The target is a response regulator receiver protein from Desulfobulbaceae, and the binder is a nanobody (VHH).

Target sequence: MAKNVLIVEDEKLIGLMLAENVKELGCRVIGVVTNGQAAVRAVRNERPDAILMDISLDGTVDGIETARMIKAEGDIPILFFTGYQDPDLLSRADAVKPVGIVDKLDTTENIREAIRALLR

Starting nanobody: ELQLVESGGGLVQAGGSLTVSCAASGRTISIYFMGWSRQAPGKERELVAVIYASGIKYYADTVKGRFTISRDNAKNTLYLQMNSLKPEDTAMYYCAATQRSPPSSEYWGQGTQVTVSG

A model of the two together, with the target as the first chain:
């Protein structure tokens, strides 16, 4: 069965690229949302099997706090994406116990391998 | 500030070829992650192709083998060569670029229309 994946990313080009990779792995993209509040609503309404989450979302709730809120309501695997390698940010992200933290401008092969690990 | 202007769109018969261009100004494009997306009337925007700063390329399945993305750093221009065009390739084509540095900046052009008649 195809798994349902939610993408949380506010940069449109990156979101489109991630969506294409998810589809090419035989999964279904149930949405691409751009902020933490929309992500929480999507999880409650759609119940995705996995989440691709940008760490550095703009808005009132960042990607790490969004992931914390989501995991408080259910154990959904999360893969974090980052364009920034701040050690303090990475330490906060790691505390959420994601499947991984990946550079969002990494090669397609590395991104796909991380998504495969997310879906295992 | 990086500005992107697409050109080269037009009407072409199915099976034909067309190249669209994305001229950049304000900054050199060699360090950017860049790409093309497209949007047909009544449909969601979809990825077409991307090119990394390293020169590595990635194509959506719907265009693999027919489209080629390339970059000419001397002309500060991104290209999309489209061969074996189909009516379903009819769309507004948008050029985009993003940079790694915070705050993240995403730049888009205004689009150029490609219409493929059968």
């Amino acid at each position: 069965m195809a798994k349902n994946v939610l993408i949380v990313e506010d940069e449109k080009l990156i979101g489109l690229m991630l969506a294409e990779n998810v589809k090419e792995l035989g999964c279904r993209v149930i949405g691409v949302v751009t902020n933490g509040q929309a992500a929480v609503r999507a999880v409650r309404n759609e119940r995705p099997d996995a989440i691709l989450m940008d760490i550095s979302l703009d808005g009132t709730v960042d990607g790490i706090e969004t992931a914390r809120m989501i995991k408080a309501e259910g154990d959904i695997p999360i893969l974090f994406f980052t364009g920034y390698q701040d050690p303090d940010l990475l330490s906060r992200a790691d505390a959420v116990k994601p499947v991984g933290i990946v550079d969002k401008l990494d090669t397609t092969e590395n991104i796909r391998e991380a998504i495969r690990a997310l879906l295992r | 500030e990086l500005q992107l202007v697409e050109s080269g769109g037009g009407l072409v018969q199915a099976g034909g070829s067309l190249t669209v261009s994305c001229a950049a100004s304000g900054r050199t494009i060699s360090i950017y992650f860049m790409g093309w997306s497209r949007q047909a009337p009544g449909k969601e925007r979809e990825l077409v192709a991307v090119i990394y700063a390293s020169g590595i390329k990635y194509y959506a399945d719907t265009v693999k083998g027919r489209f080629t993305i390339s970059r000419d750093n001397a002309k500060n221009t991104l290209y999309l060569q489209m061969n074996s065009l189909k009516p379903e390739d009819t769309a507004m084509y948008y050029c985009a670029a993003t940079q790694r540095s915070p705050p993240s900046s995403e730049y888009w052009g205004q689009g150029t229309q490609v219409t493929v008649s059968g």

The site spans helices and neighboring loops. Target residues L13, I14, L16, M17 and L105 offer hydrophobic surface, accompanied by the charged E11, K12, E20, E24 and D103 and a polar stretch from D106 to T108. Numbering runs sequentially along each chain, not by an antibody scheme. Nothing here is measured in a lab: all structures are predicted, and each effect is judged by a computed interface score.

Each variant is built on, and compared with, the current lead, initially the starting nanobody.

## Variant 1: Y52H and E106W

Y52 in CDR2 lies against target D106 and T107, hydrogen-bonding to the D106 backbone. The binder's E106, in CDR3, touches target E11 and K12 and hydrogen-bonds to the backbone of K12 and L13. Predicted affinity falls sharply, and no reliable complex emerges. Tryptophan cannot accept glutamate's hydrogen bonds, a plausible cause, though the two changes are not separated.

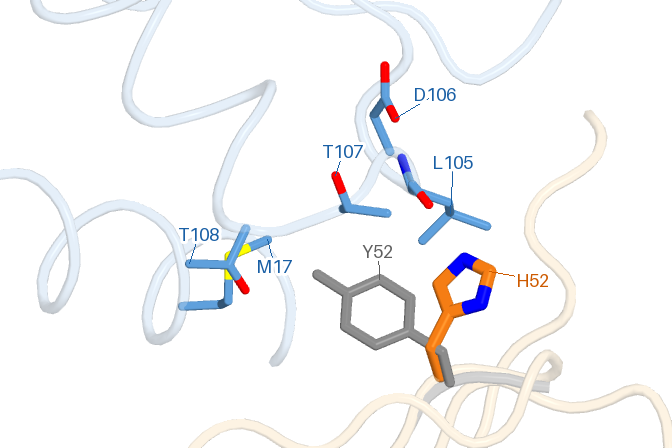
Y52H is overlaid on the lead's pose, with the old side chain gray, the new one orange, and target residues including D106 and T107 blue. Only one of the repeated predictions is pictured each time, with dashes for its possible hydrogen bonds; the text follows the consensus of the predictions, so the two can differ.

## Variant 2: A96K

A96 in CDR3 rests against target L13. Lysine here is computed to be strongly unfavorable, leaving the binder's placement uncertain. A long, charged side chain probably cannot fit where a methyl group meets leucine.

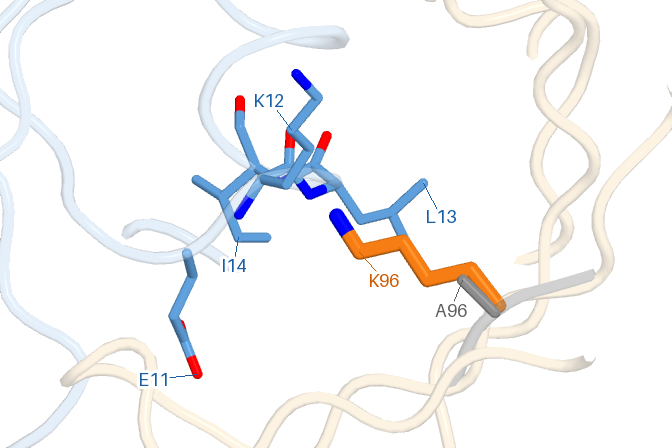
A96K is superimposed on the lead's pose beside target E11, K12, L13 and I14.

## Variant 3: Y52E and A96D

Acids replace Y52, which touches target D106 and T107, and A96, which touches L13. The variant is far inferior by the score. There is no dependable pose to inspect, but burying a carboxylate against leucine is likely costly, and E52 might also repel target D106.

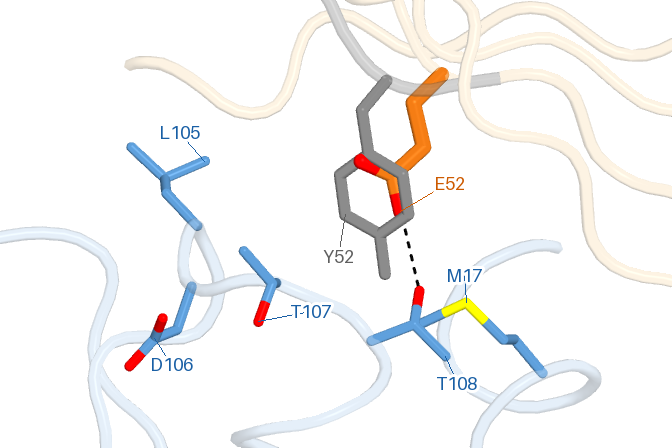
Y52E appears with target M17 and L105 through T108.

## Variant 4: Y52F and Y58F

Both CDR2 tyrosines lose their hydroxyls. Y52 hydrogen-bonds to the target's D106 backbone, while Y58 contacts E20, E24 and T108 and hydrogen-bonds to E24. Predicted affinity is essentially unchanged, so the lead stays. F52 now meets target L105 and T108, and F58 adds M17 and N21; this packing may offset the lost hydrogen bonds.

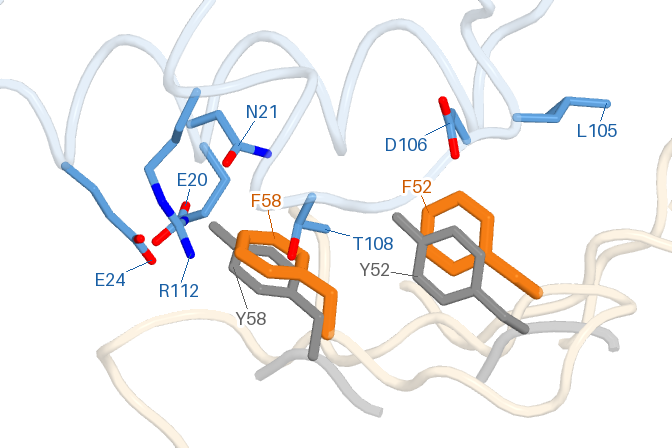
Y52F and Y58F are shown with target residues including E20, N21, E24, L105 and T108.

## Variant 5: A96Y and R100M

In CDR3, A96 touches target L13, while R100 forms a salt bridge with D103 and leans on L105. Predicted affinity falls steeply, and the binder cannot be placed with confidence. Tyrosine may crowd L13, and methionine cannot pair with an acid; either could contribute.

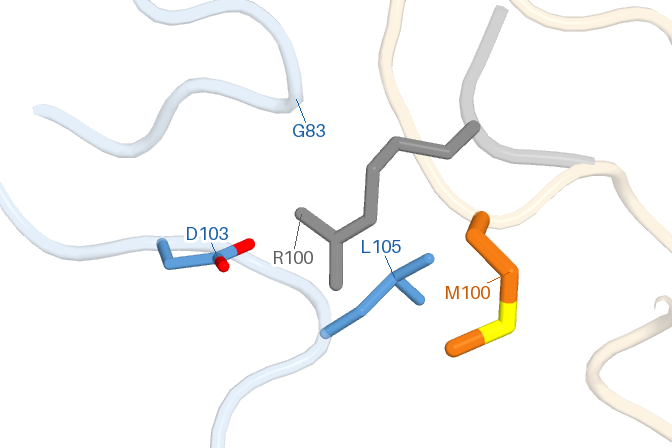
R100M is laid onto the lead's pose near target G83, D103 and L105.

## Variant 6: Y52N and E106R

Both original residues hydrogen-bond to target backbone, Y52 at D106 and E106 at K12 and L13. The pair is computed to be highly unfavorable and yields no trustworthy pose. Arginine seems poorly suited to backbone amides beside the positive K12, although its share of the loss is unresolved.

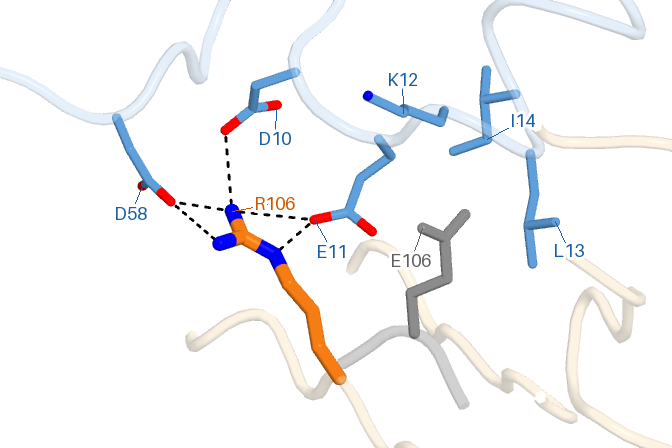
E106R is drawn with target D10 through I14 and D58.

## Variant 7: P103K

P103 in CDR3 has no lasting contact with the target. With lysine, predicted affinity rises, and this variant becomes the current lead. K103 finds no stable partner either, but the backbone of binder S105 gains a hydrogen bond to target E11. Removing proline's constraint may let the loop settle differently.

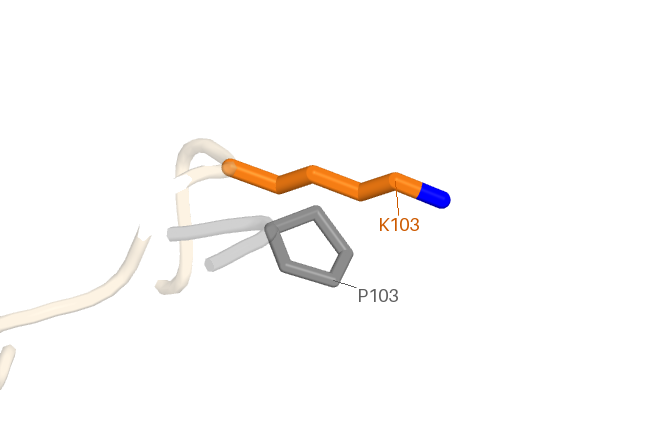
P103K is shown with no target residue near enough to draw.

## Variant 8: R100Y and P102A

R100 pairs with target D103 and touches G83 and L105; its CDR3 neighbor P102 sits against Y84. By the score, the result is inferior. Y100 keeps only L105, while A102 still reaches Y84, making the missing salt bridge a likely cause.

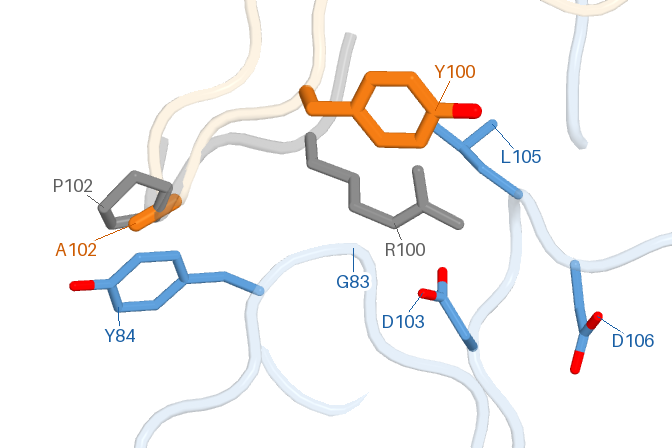
R100Y and P102A appear near target G83, Y84, D103 and L105.

## Variant 9: I56D and T98V

I56 in CDR2 only grazes target T107. T98 in CDR3 hydrogen-bonds to target E11 and touches I14. Together the changes are computed to be favorable, and both carry forward.

D56 hydrogen-bonds to the backbone and side chain of target T108, while V98 nestles against L13 and I14. Binder Y52 trades its backbone hydrogen bond for contact with target L105 and I111. Each change plausibly suits its surroundings: aspartate accepts hydrogen bonds near the start of a helix, and valine offers threonine's shape without its polarity.

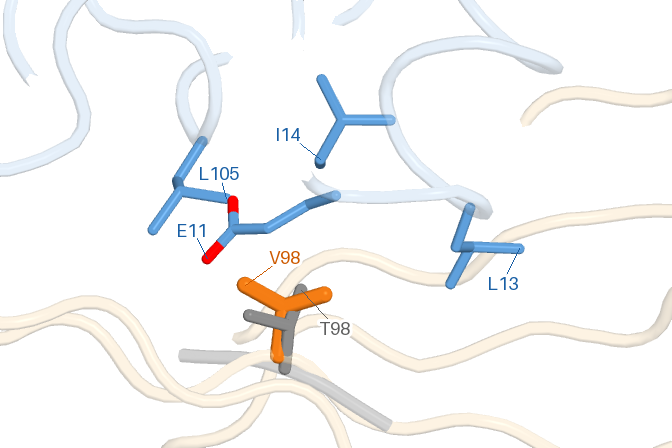
T98V is shown among target E11, L13, I14 and L105.

## Variant 10: D56H and R100Y

D56 hydrogen-bonds to target T108. R100 bridges to D103 and bonds to the backbone of G83 and L105. Predicted affinity falls. H56 preserves the T108 bonds, whereas Y100 lies against I14, G83, K104 and L105 without arginine's polar links. That points toward position 100, though histidine may also contribute.

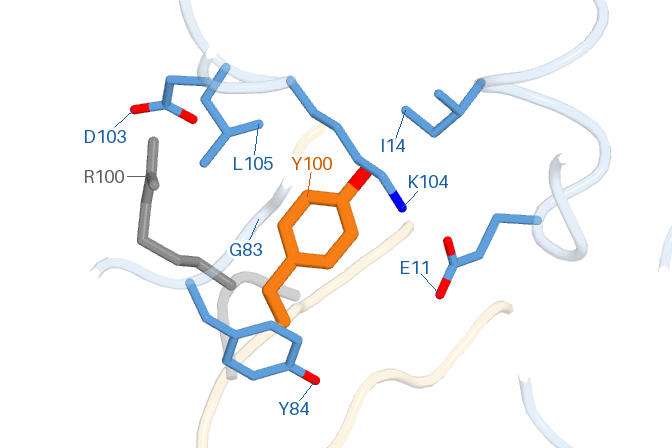
R100Y is drawn with target residues including I14, G83, D103, K104 and L105.

## Variant 11: Y52F and Y58L

Y52 now touches target L105 through T108 and I111. Y58 spans M17, E20, N21, E24 and T108, hydrogen-bonding to E24 and the N21 backbone. The variant is superior by the score and takes over as lead.

F52 keeps the tyrosine's neighbors and adds target M17, as does binder F33, while L58 retains just E20 and T108. With so much contact lost at position 58, the modelled interactions do not readily explain the gain.

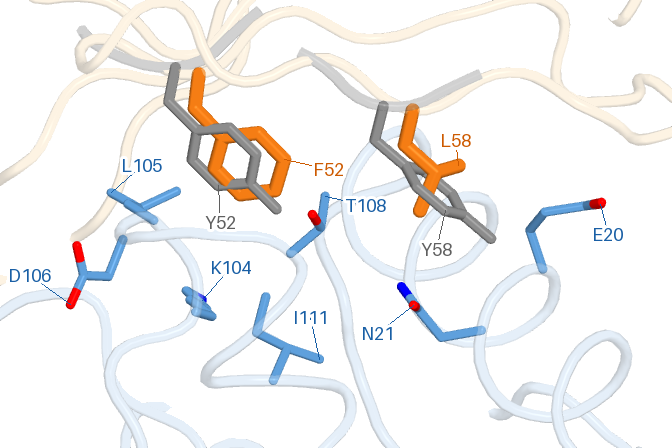
Y52F and Y58L appear with target residues including E20, L105, T108 and I111.

## Variant 12: D56I

D56, hydrogen-bonded to target T108, returns to its starting identity. Predicted affinity falls by a wide margin. I56 touches T107 but cannot make those bonds. This single change isolates the value of aspartate over isoleucine and suggests that polar pairing with T108 matters.

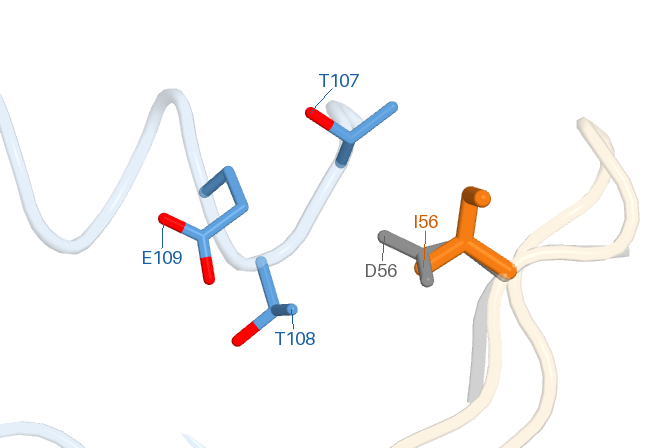
D56I is shown beside target T107, T108 and E109.

## Variant 13: R100N and S105K

R100 engages target D103, L105 and the G83 backbone, while S105 in CDR3 brushes E11. The combination is computed to be unfavorable. N100 holds only the L105 contact, and binder K105 remains marginal at E11. Short, neutral asparagine probably cannot replace arginine's reach and charge.

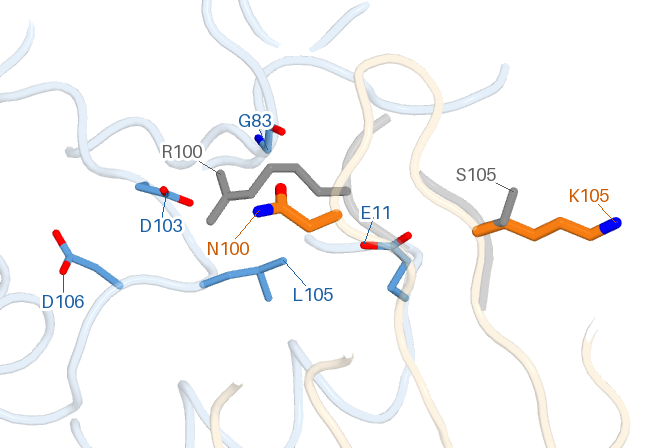
R100N and S105K are drawn near target E11, G83, D103 and L105.

## Variant 14: R100Y and P102Y

Tyrosines replace R100, the partner of target D103, and P102, which rests on Y84. This variant scores as inferior to the current lead. Y100 hydrogen-bonds to the target's K104 backbone, and Y102 bonds to S56 while touching Y84 and L89. These additions apparently do not make up for losing the salt bridge, or perhaps proline's rigidity.

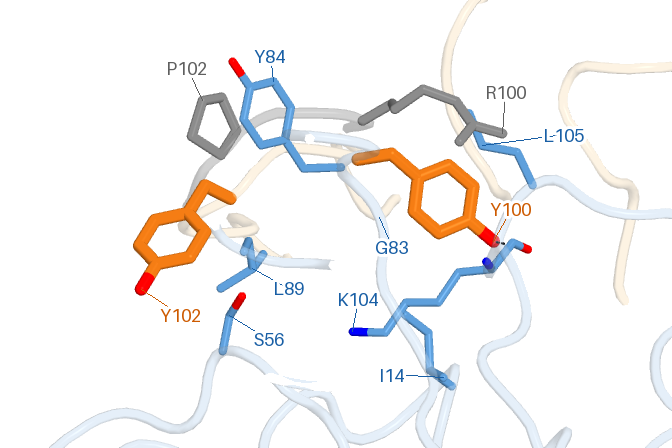
R100Y and P102Y appear with target residues including S56, Y84, L89, K104 and L105.

## Variant 15: F52N

F52 contacts target M17, L105 through T108, and I111. With asparagine in its place, predicted affinity rises, and the change is kept. N52 exchanges that packing for a hydrogen bond to the L105 backbone, and binder D56 gains contact with T107. A small amide may suit this loop's exposed backbone better than a ring. This also casts suspicion on E106R in variant 6, although the background there differs.

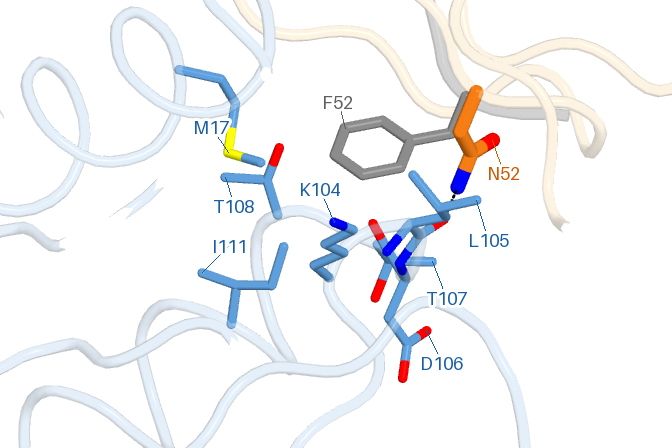
F52N is shown with target M17, K104 through T108, and I111.

## Variant 16: D56Y and E106D

D56 hydrogen-bonds to target T108, and binder E106 to the backbone of K12 and L13. The pair is computed to be very unfavorable. Y56 touches T107 and T108 without hydrogen bonding, and N52 loses its bond to L105. The shorter acid at binder position 106 reaches the K12 backbone but no longer L13. Weakening both polar anchors likely explains the drop, in unknown proportions.

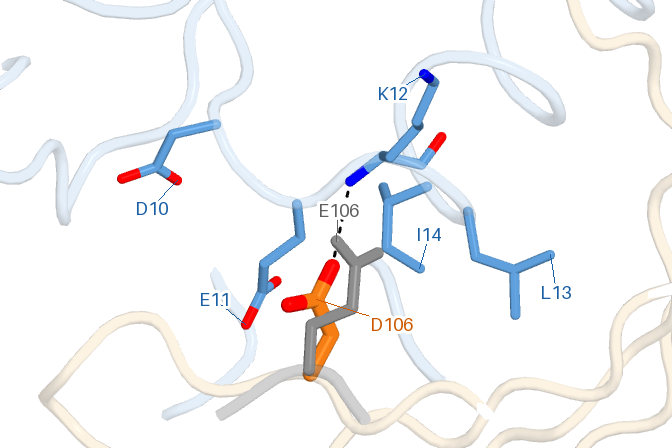
E106D is drawn beside target D10 through I14.

## The final design and what the target favors

Variant 15 ranks highest, with predicted affinity far above that of the start. It carries Y52N, I56D, Y58L, T98V and P103K.

Final sequence: ELQLVESGGGLVQAGGSLTVSCAASGRTISIYFMGWSRQAPGKERELVAVINASGDKLYADTVKGRFTISRDNAKNTLYLQMNSLKPEDTAMYYCAAVQRSPKSSEYWGQGTQVTVSG

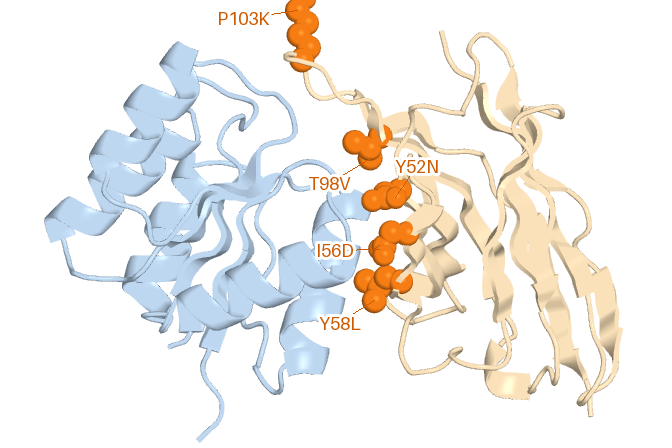
The final complex shows the target in pale blue, the binder in pale orange, and side chains that differ from the start as orange spheres.

The predictions favor a nonpolar center. Binder F33, L47, V50, A96, V98 and W108 cover the target's L13, I14, L16, M17 and L105. Of these binder positions only 96 and 98 are varied, and 96 appears to need a small, uncharged side chain.

Around that center, they favor well-placed polar groups: aspartate at binder position 56 for target T108, asparagine at 52 for the L105 backbone, arginine at 100 for D103, and glutamate at 106 for the K12 and L13 backbone. Single changes support the first two, while the others rest on paired changes. Leucine is sufficient at binder position 58, and lysine is preferred to proline at 103 despite lacking a steady contact.

The predictions argue against bulk or charge at 96, a hydrophobic residue at 56, shortening or removing the acid at 106, and trading the salt bridge at 100 for broader packing.